Nanobody changes against a CdiI immunity protein domain

The target is a CdiI immunity protein domain-containing protein from Geodermatophilaceae.

Target sequence: MALSLIAEVEALLYRHDPVGINFGDNPDEYRPEAESIVARLPRARSVDDVLALVHEEFVYWFDEDIAGPADRYEDIARDVWAAWLARPSSAS

Starting nanobody, numbered sequentially along the chain: EVQLQASGGGLVQAGGSLRLSCAASRSILDSPSSGWYRQAPGKQRELVASIFRYGRTYYPDSVKGRFAISRDNAENTVYLQMNSLKPEDTAVYYCNTRDMTLRKFWGQGTQVTVSS

Predicted complex (target, then binder):
């Protein structure tokens, strides 16, 4: 299930393409971010927590000059939070 | 601490090419990112290329398709290939790299001048 969630987050990051590296033929491009985000999701208590952690991961991977401000990630955070809440049989 | 040595700048005619080099004093294999920035007189520094761990790259629209960043991990060197140069590309070019704590280290600038 964690691998399925990672794949789901990877795909939504690719669809949103917040840093402009989706070239159409590279659907796994956001795998490192997806893995890091999913590892931190159990500690999130709200969509605002997800926004902060997603933005932090993008600053880590891409530098703030490319990652941009946190508000770029609001729709991503909403989709990630929804995916987390809909996951089968996992709490925390 | 990483020391960076940038070189390869010069005077070139519009439409020409230059290759900039940024040699690091130690391994940059584990760096999350390295990049090239430029600053023209009276303007803010702007990013022109980044290369990330695992080889992903980023370019702003102003240079996309004309500039290519690459990394040679064996030589601890980051390159910027600049093609189809325009007078608007005239600037001092700086390279940087980040360490694992996200601290940025900068090289001295190298001047690129594109004549019309």
């Amino acid at each position: 299930m964690a691998l399925s969630l990672i794949a789901e987050v990877e795909a939504l990051l690719y669809r949103h393409d917040p840093v402009g590296i989706n070239f159409g033929d590279n659907p796994d491009e956001y795998r490192p971010e997806a893995e890091s985000i999913v590892a931190r999701l159990p500690r999130a208590r709200s969509v605002d927590d997800v926004l902060a952690l997603v933005h932090e991961e993008f600053v880590y991977w891409f530098d703030e000059d490319i990652a941009g401000p946190a508000d770029r990630y609001e729709d991503i955070a909403r989709d990630v939070w929804a995916a987390w809440l809909a996951r089968p049989s996992s709490a925390s | 601490e990483v020391q960076l040595q940038a070189s390869g700048g010069g005077l070139v005619q519009a439409g020409g090419s230059l290759r900039l080099s940024c040699a690091a004093s130690r391994s940059i294999l584990d760096s999350p990112s390295s990049g090239w920035y430029r600053q023209a007189p009276g303007k803010q520094r702007e990013l022109v290329a980044s290369i990330f761990r695992y080889g992903r790259t980023y370019y702003p629209d102003s240079v996309k398709g004309r500039f290519a960043i690459s990394r040679d991990n064996a030589e601890n060197t980051v390159y910027l290939q600049m093609n189809s140069l325009k007078p608007e590309d005239t600037a001092v070019y700086y390279c940087n790299t980040r360490d694992m704590t996200l601290r940025k280290f900068w090289g001295q600038g190298t001047q690129v001048t594109v004549s019309s």

All structures and effects described here come from computational prediction, and none has been measured.

1. If Y58W is introduced into the binder, binding is predicted to improve over the starting design, the first incumbent. In CDR2, tyrosine packs against target I66. Tryptophan keeps that contact and adds a hydrogen bond to the backbone of target V19, a plausible source of the gain. This mutant becomes the incumbent.

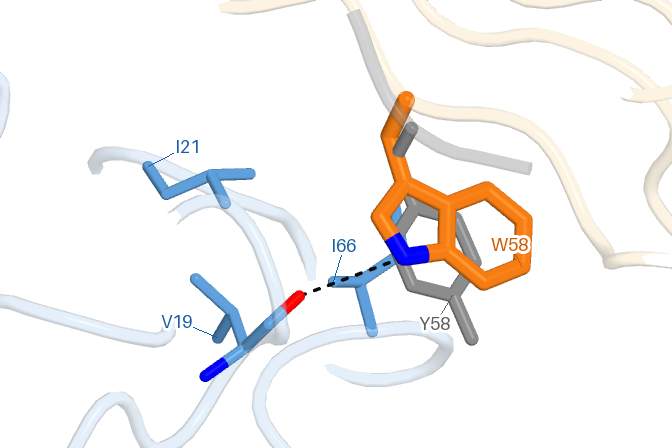
Y58W beside target V19, I21 and I66, with the old side chain gray, the new one orange and target residues blue. Throughout, dashed lines are the polar contacts of just the one model drawn; a bond that most other predictions lack is treated as absent in the text.

2. For R98Y, predicted binding deteriorates sharply. This CDR3 arginine hydrogen-bonds to the backbone of target V59 and Y60, packs against target D63 and forms a salt bridge with it. Neutral, rigid tyrosine is unlikely to reproduce that network, and the mutant yields no reliable bound structure. R98 stays.

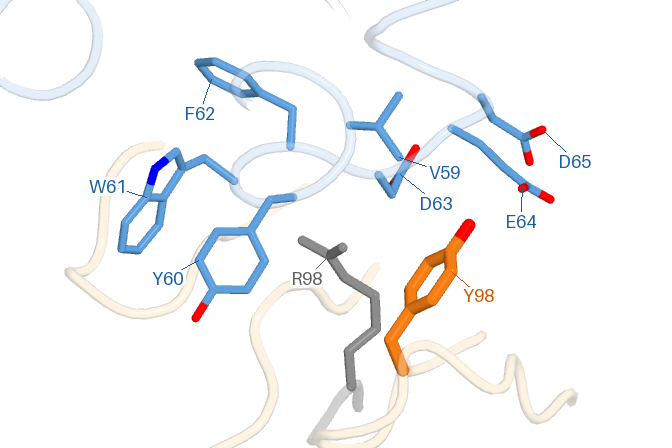
R98Y with target residues V59 through D65.

3. Predicted affinity following P32L is maintained relative to the incumbent. Proline and leucine at this CDR1 position both rest against target Y60. Binder R53 loses its contacts with target Y60 and W61, while R98 trades a hydrogen bond to the backbone of target V59 for one to W61. The change is not kept.

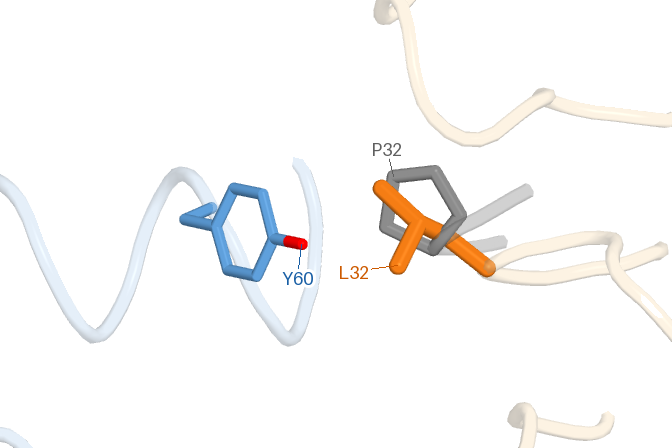
P32L beside target Y60.

4. Versus the incumbent, R56K is expected to bind worse. The CDR2 arginine hydrogen-bonds to the backbone of target E29, packs against E29 and F62, and pairs with E33. Lysine keeps the E29 contacts but moves its salt bridge there, giving up E33 and F62. Positive charge alone seems insufficient without arginine's reach and flat guanidinium group, so R56 stays.

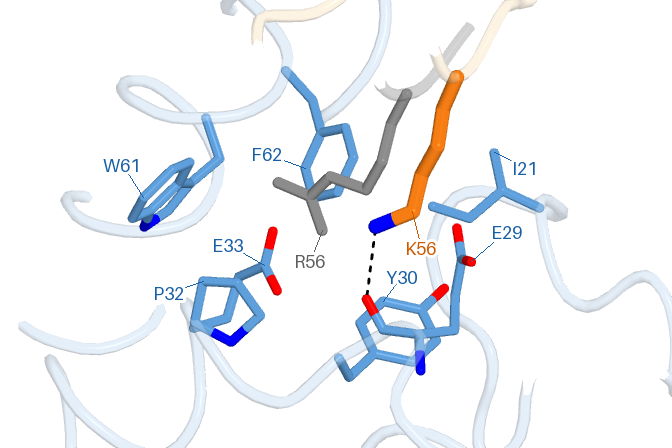
R56K among target I21, E29, Y30, P32, E33, W61 and F62.

5. The mutant R53I+W58Y is modelled to bind more weakly than the incumbent. In CDR2, I53 still packs against target W61 but cannot make arginine's hydrogen bond to target Y60. Y58 retains target I66 and loses the bond to V19. Because this reverses an earlier gain, the cost of R53I itself is unknown. Neither change is kept.

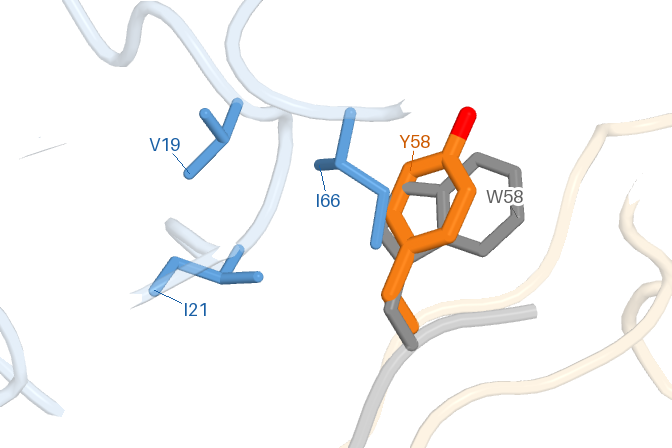
The W58Y change beside target V19, I21 and I66.

6. The W58G mutant's affinity is estimated to be far lower than the incumbent's. Glycine has no side chain to cover target I66 or reach the backbone of V19, and it may also loosen CDR2. No dependable complex emerges, and W58 is retained.

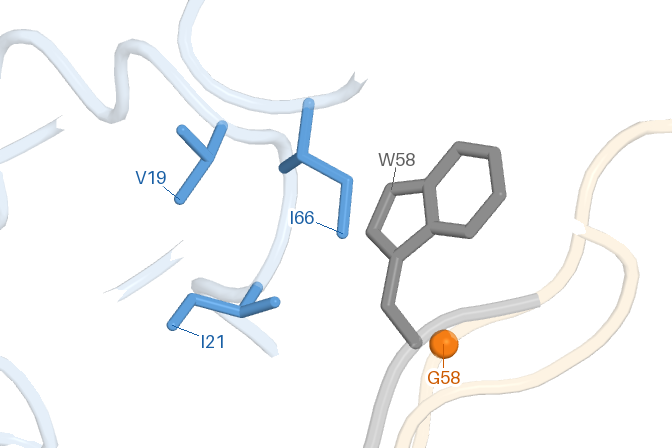
W58G beside target V19, I21 and I66.

7. With T57W in the binder, binding is predicted to improve. The CDR2 threonine only grazes target I21, whereas tryptophan packs against target F23. The added aromatic contact may help, although neighbouring W58 loses its hydrogen bond to target V19. This mutant becomes the incumbent.

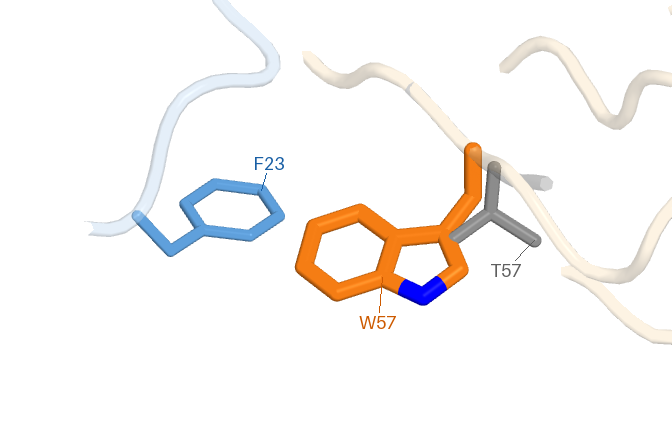
T57W beside target F23.

8. For W57Y, computed binding holds steady. Tyrosine only brushes target I21 and F23, so tryptophan's closer packing on F23 does not by itself explain the previous gain. W57 remains.

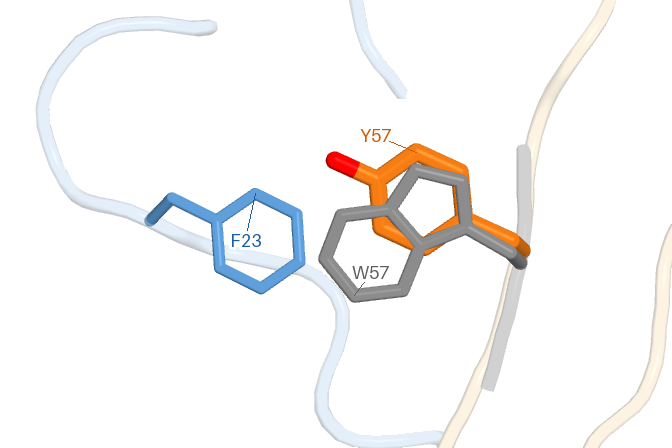
W57Y beside target F23.

9. Predicted affinity following R98N falls steeply. Asparagine can donate hydrogen bonds, but it is short and uncharged, and no credible bound arrangement is found. Together with R98Y, this suggests that bridging target D63 and the backbone of V59 and Y60 takes a long, cationic donor. R98 stays.

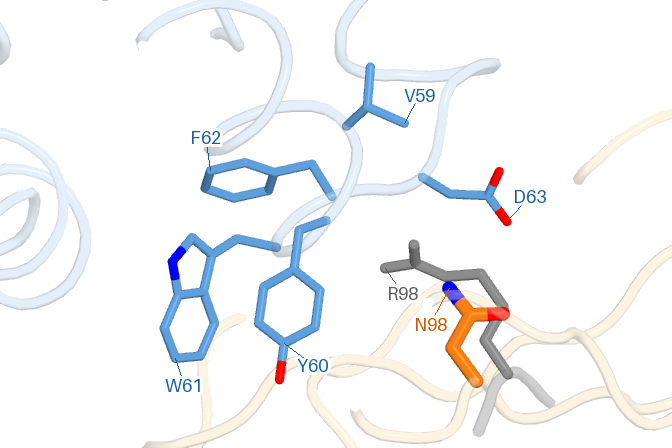
R98N with target V59, Y60, W61, F62 and D63.

10. Against the incumbent, F52W+Y54F is expected to bind much worse. In CDR2, W52 keeps phenylalanine's packing on target F62 and I66 and adds a hydrogen bond to the F62 backbone. F54, like tyrosine, lies against target P32 and W61. Binder W57 loses its packing on target F23, but the contacts hardly explain so large a drop. Neither change can be singled out, and both are discarded.

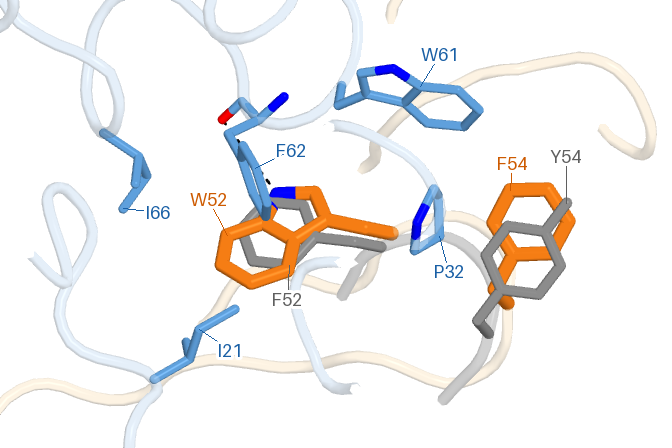
F52W+Y54F among target I21, P32, W61, F62 and I66.

11. The mutant P32L+F52I is modelled to bind more strongly than the incumbent. Binder L32 now reaches target W61 as well as Y60, and I52 covers target F62 and I66 as phenylalanine did. W58 regains its bond to target V19, while W57 loses its packing on F23. R98 swaps its backbone partner from target V59 to W61 and loses the D63 salt bridge. Aliphatic side chains may fit these aromatic surfaces well together, but P32L was neutral earlier and F52I is untested alone, so credit goes to the pair. Both are carried forward.

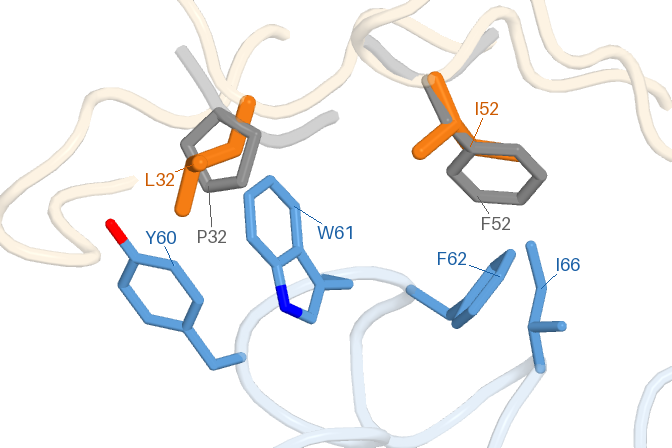
P32L+F52I with target Y60, W61, F62 and I66.

12. The L32Y mutant's affinity is estimated to be far below the incumbent's. Tyrosine keeps the packing on target Y60 and W61 and hydrogen-bonds to their backbone, while binder R98 loses its bonds to those same residues. Tyrosine apparently displaces arginine, and salt bridges gained by R98 with target D63 and by binder K104 with D65 do not compensate. L32 stays.

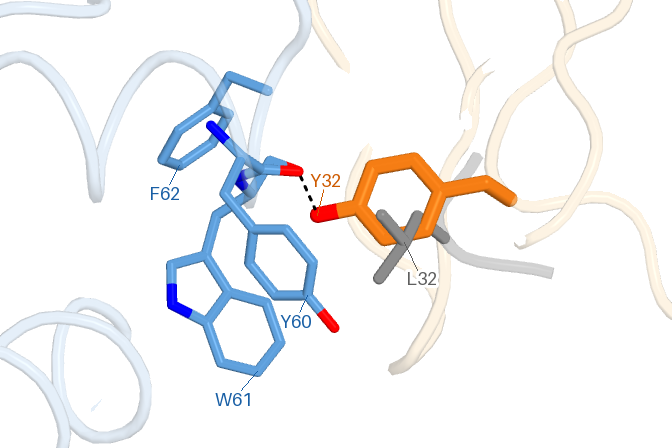
L32Y beside target Y60, W61 and F62.

13. If R56I is introduced, binding is predicted to weaken greatly. Isoleucine packs against target I21 and E29 but forfeits the E29 backbone bond, the E33 salt bridge and the contacts with target P32 and F62. Binder R53 takes over target P32 and E33, yet Y54 loses both its packing partners and L32 loses target W61. R56 probably helps seat the surrounding loops, and it is retained.

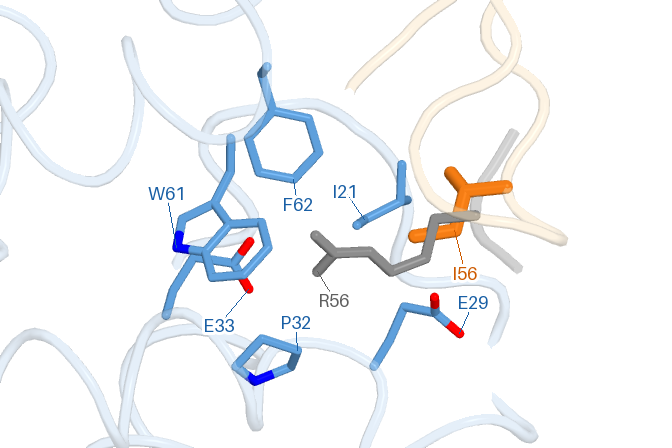
R56I among target I21, E29, P32, E33, W61 and F62.

14. For W57V, predicted binding is essentially unchanged. In this incumbent, tryptophan only skims target I21, and valine lightly touches I21 and F23. The position now appears peripheral and tolerant of different sizes. W57 remains.

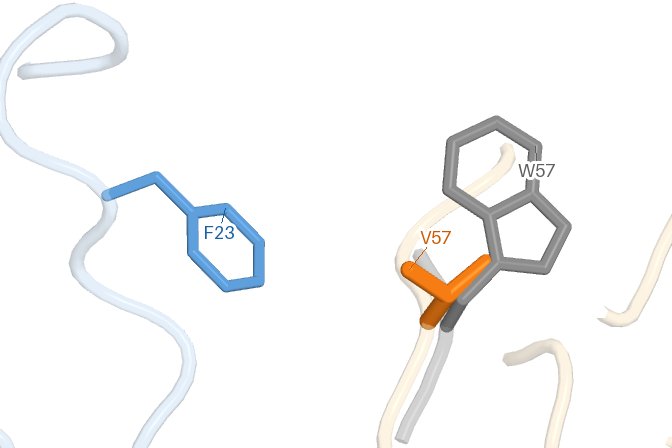
W57V beside target F23.

15. Computed affinity following L102G increases. The CDR3 leucine packs against target Y60, and glycine makes no lasting contact, but the backbone of binder M100 gains a hydrogen bond to Y60. Removing the side chain may let the loop settle into a better position. This mutant becomes the incumbent.

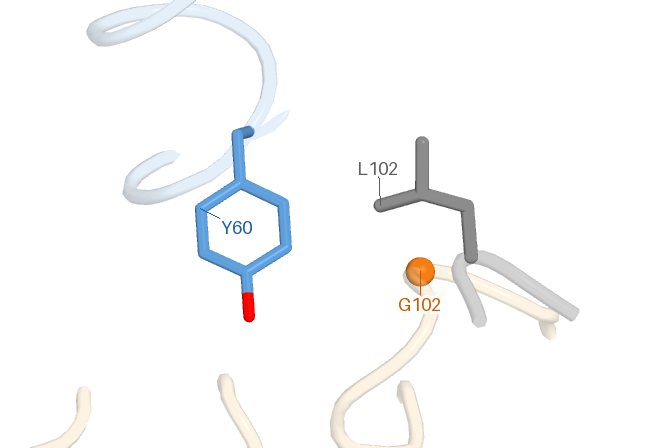
L102G beside target Y60.

16. Versus the incumbent, T101L is expected to bind about equally well. The CDR3 threonine is at the very edge of target Y60, and leucine finds no consistent partner, so its extra hydrophobic surface probably goes unused. T101 stays.

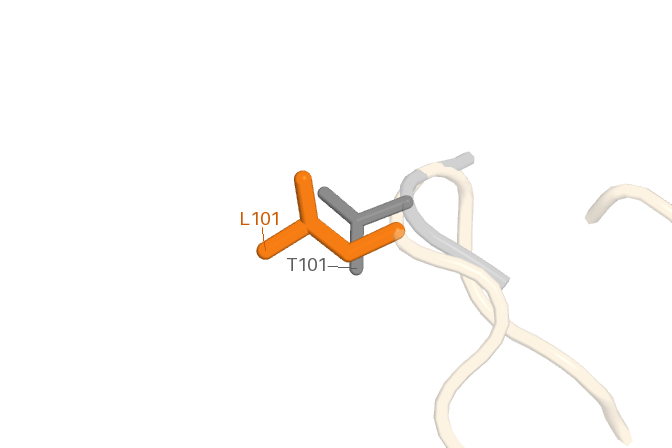
T101L, with no target residue near enough to be drawn.

17. The mutant S50K is modelled to bind about as strongly as the incumbent. The CDR2 serine scarcely reaches target I66. Lysine packs against it, hydrogen-bonds to the backbone of target F62 and forms salt bridges with D63 and D65. These contacts bring no net gain, perhaps because stripping water from the charges offsets them. S50 stays.

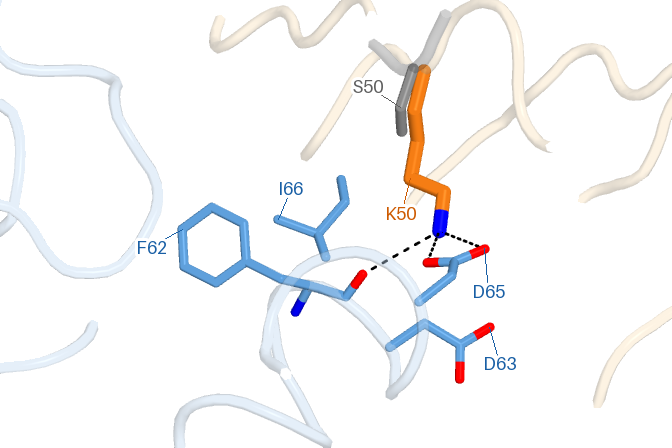
S50K with target F62, D63, D65 and I66.

The best design overall is mutant 15, carrying P32L+F52I+T57W+Y58W+L102G. It has a confidently modelled interface and is predicted to bind far better than the starting nanobody.

Final sequence: EVQLQASGGGLVQAGGSLRLSCAASRSILDSLSSGWYRQAPGKQRELVASIIRYGRWWYPDSVKGRFAISRDNAENTVYLQMNSLKPEDTAVYYCNTRDMTGRKFWGQGTQVTVSS

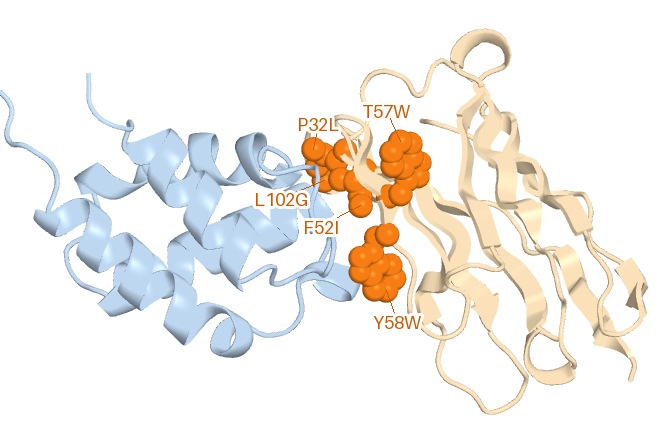
The final complex, with the target pale blue, the binder pale orange and side chains that differ from the start as orange spheres.

Against this target, the predictions favor two arginine anchors surrounded by well-fitted hydrophobic groups. Binder R98 engages target D63 and the backbone of V59, Y60 and W61, while R56 joins target E29 and E33 and packs against P32 and F62. Every replacement tried for either is predicted to weaken binding, even lysine at 56.

Binder position 58 favors tryptophan, which covers target I66 and bonds to the V19 backbone. Leucine at 32 and isoleucine at 52 are favored as a pair against target Y60, W61 and F62. Glycine suits 102, where it may free the CDR3 backbone to meet target Y60. Position 57 prefers tryptophan to threonine but also accepts tyrosine or valine. Binder Y54 on target P32 and W61, L47 on I66, Y37 on D65 and K104 on D63 and E64 complete the interface, though none is tested alone.

The predictions argue against stripping the side chain from 58, placing tyrosine at 32 where it competes with R98, and combining F52W with Y54F. Added charge at 50 and added hydrophobic bulk at 101 offer no predicted benefit.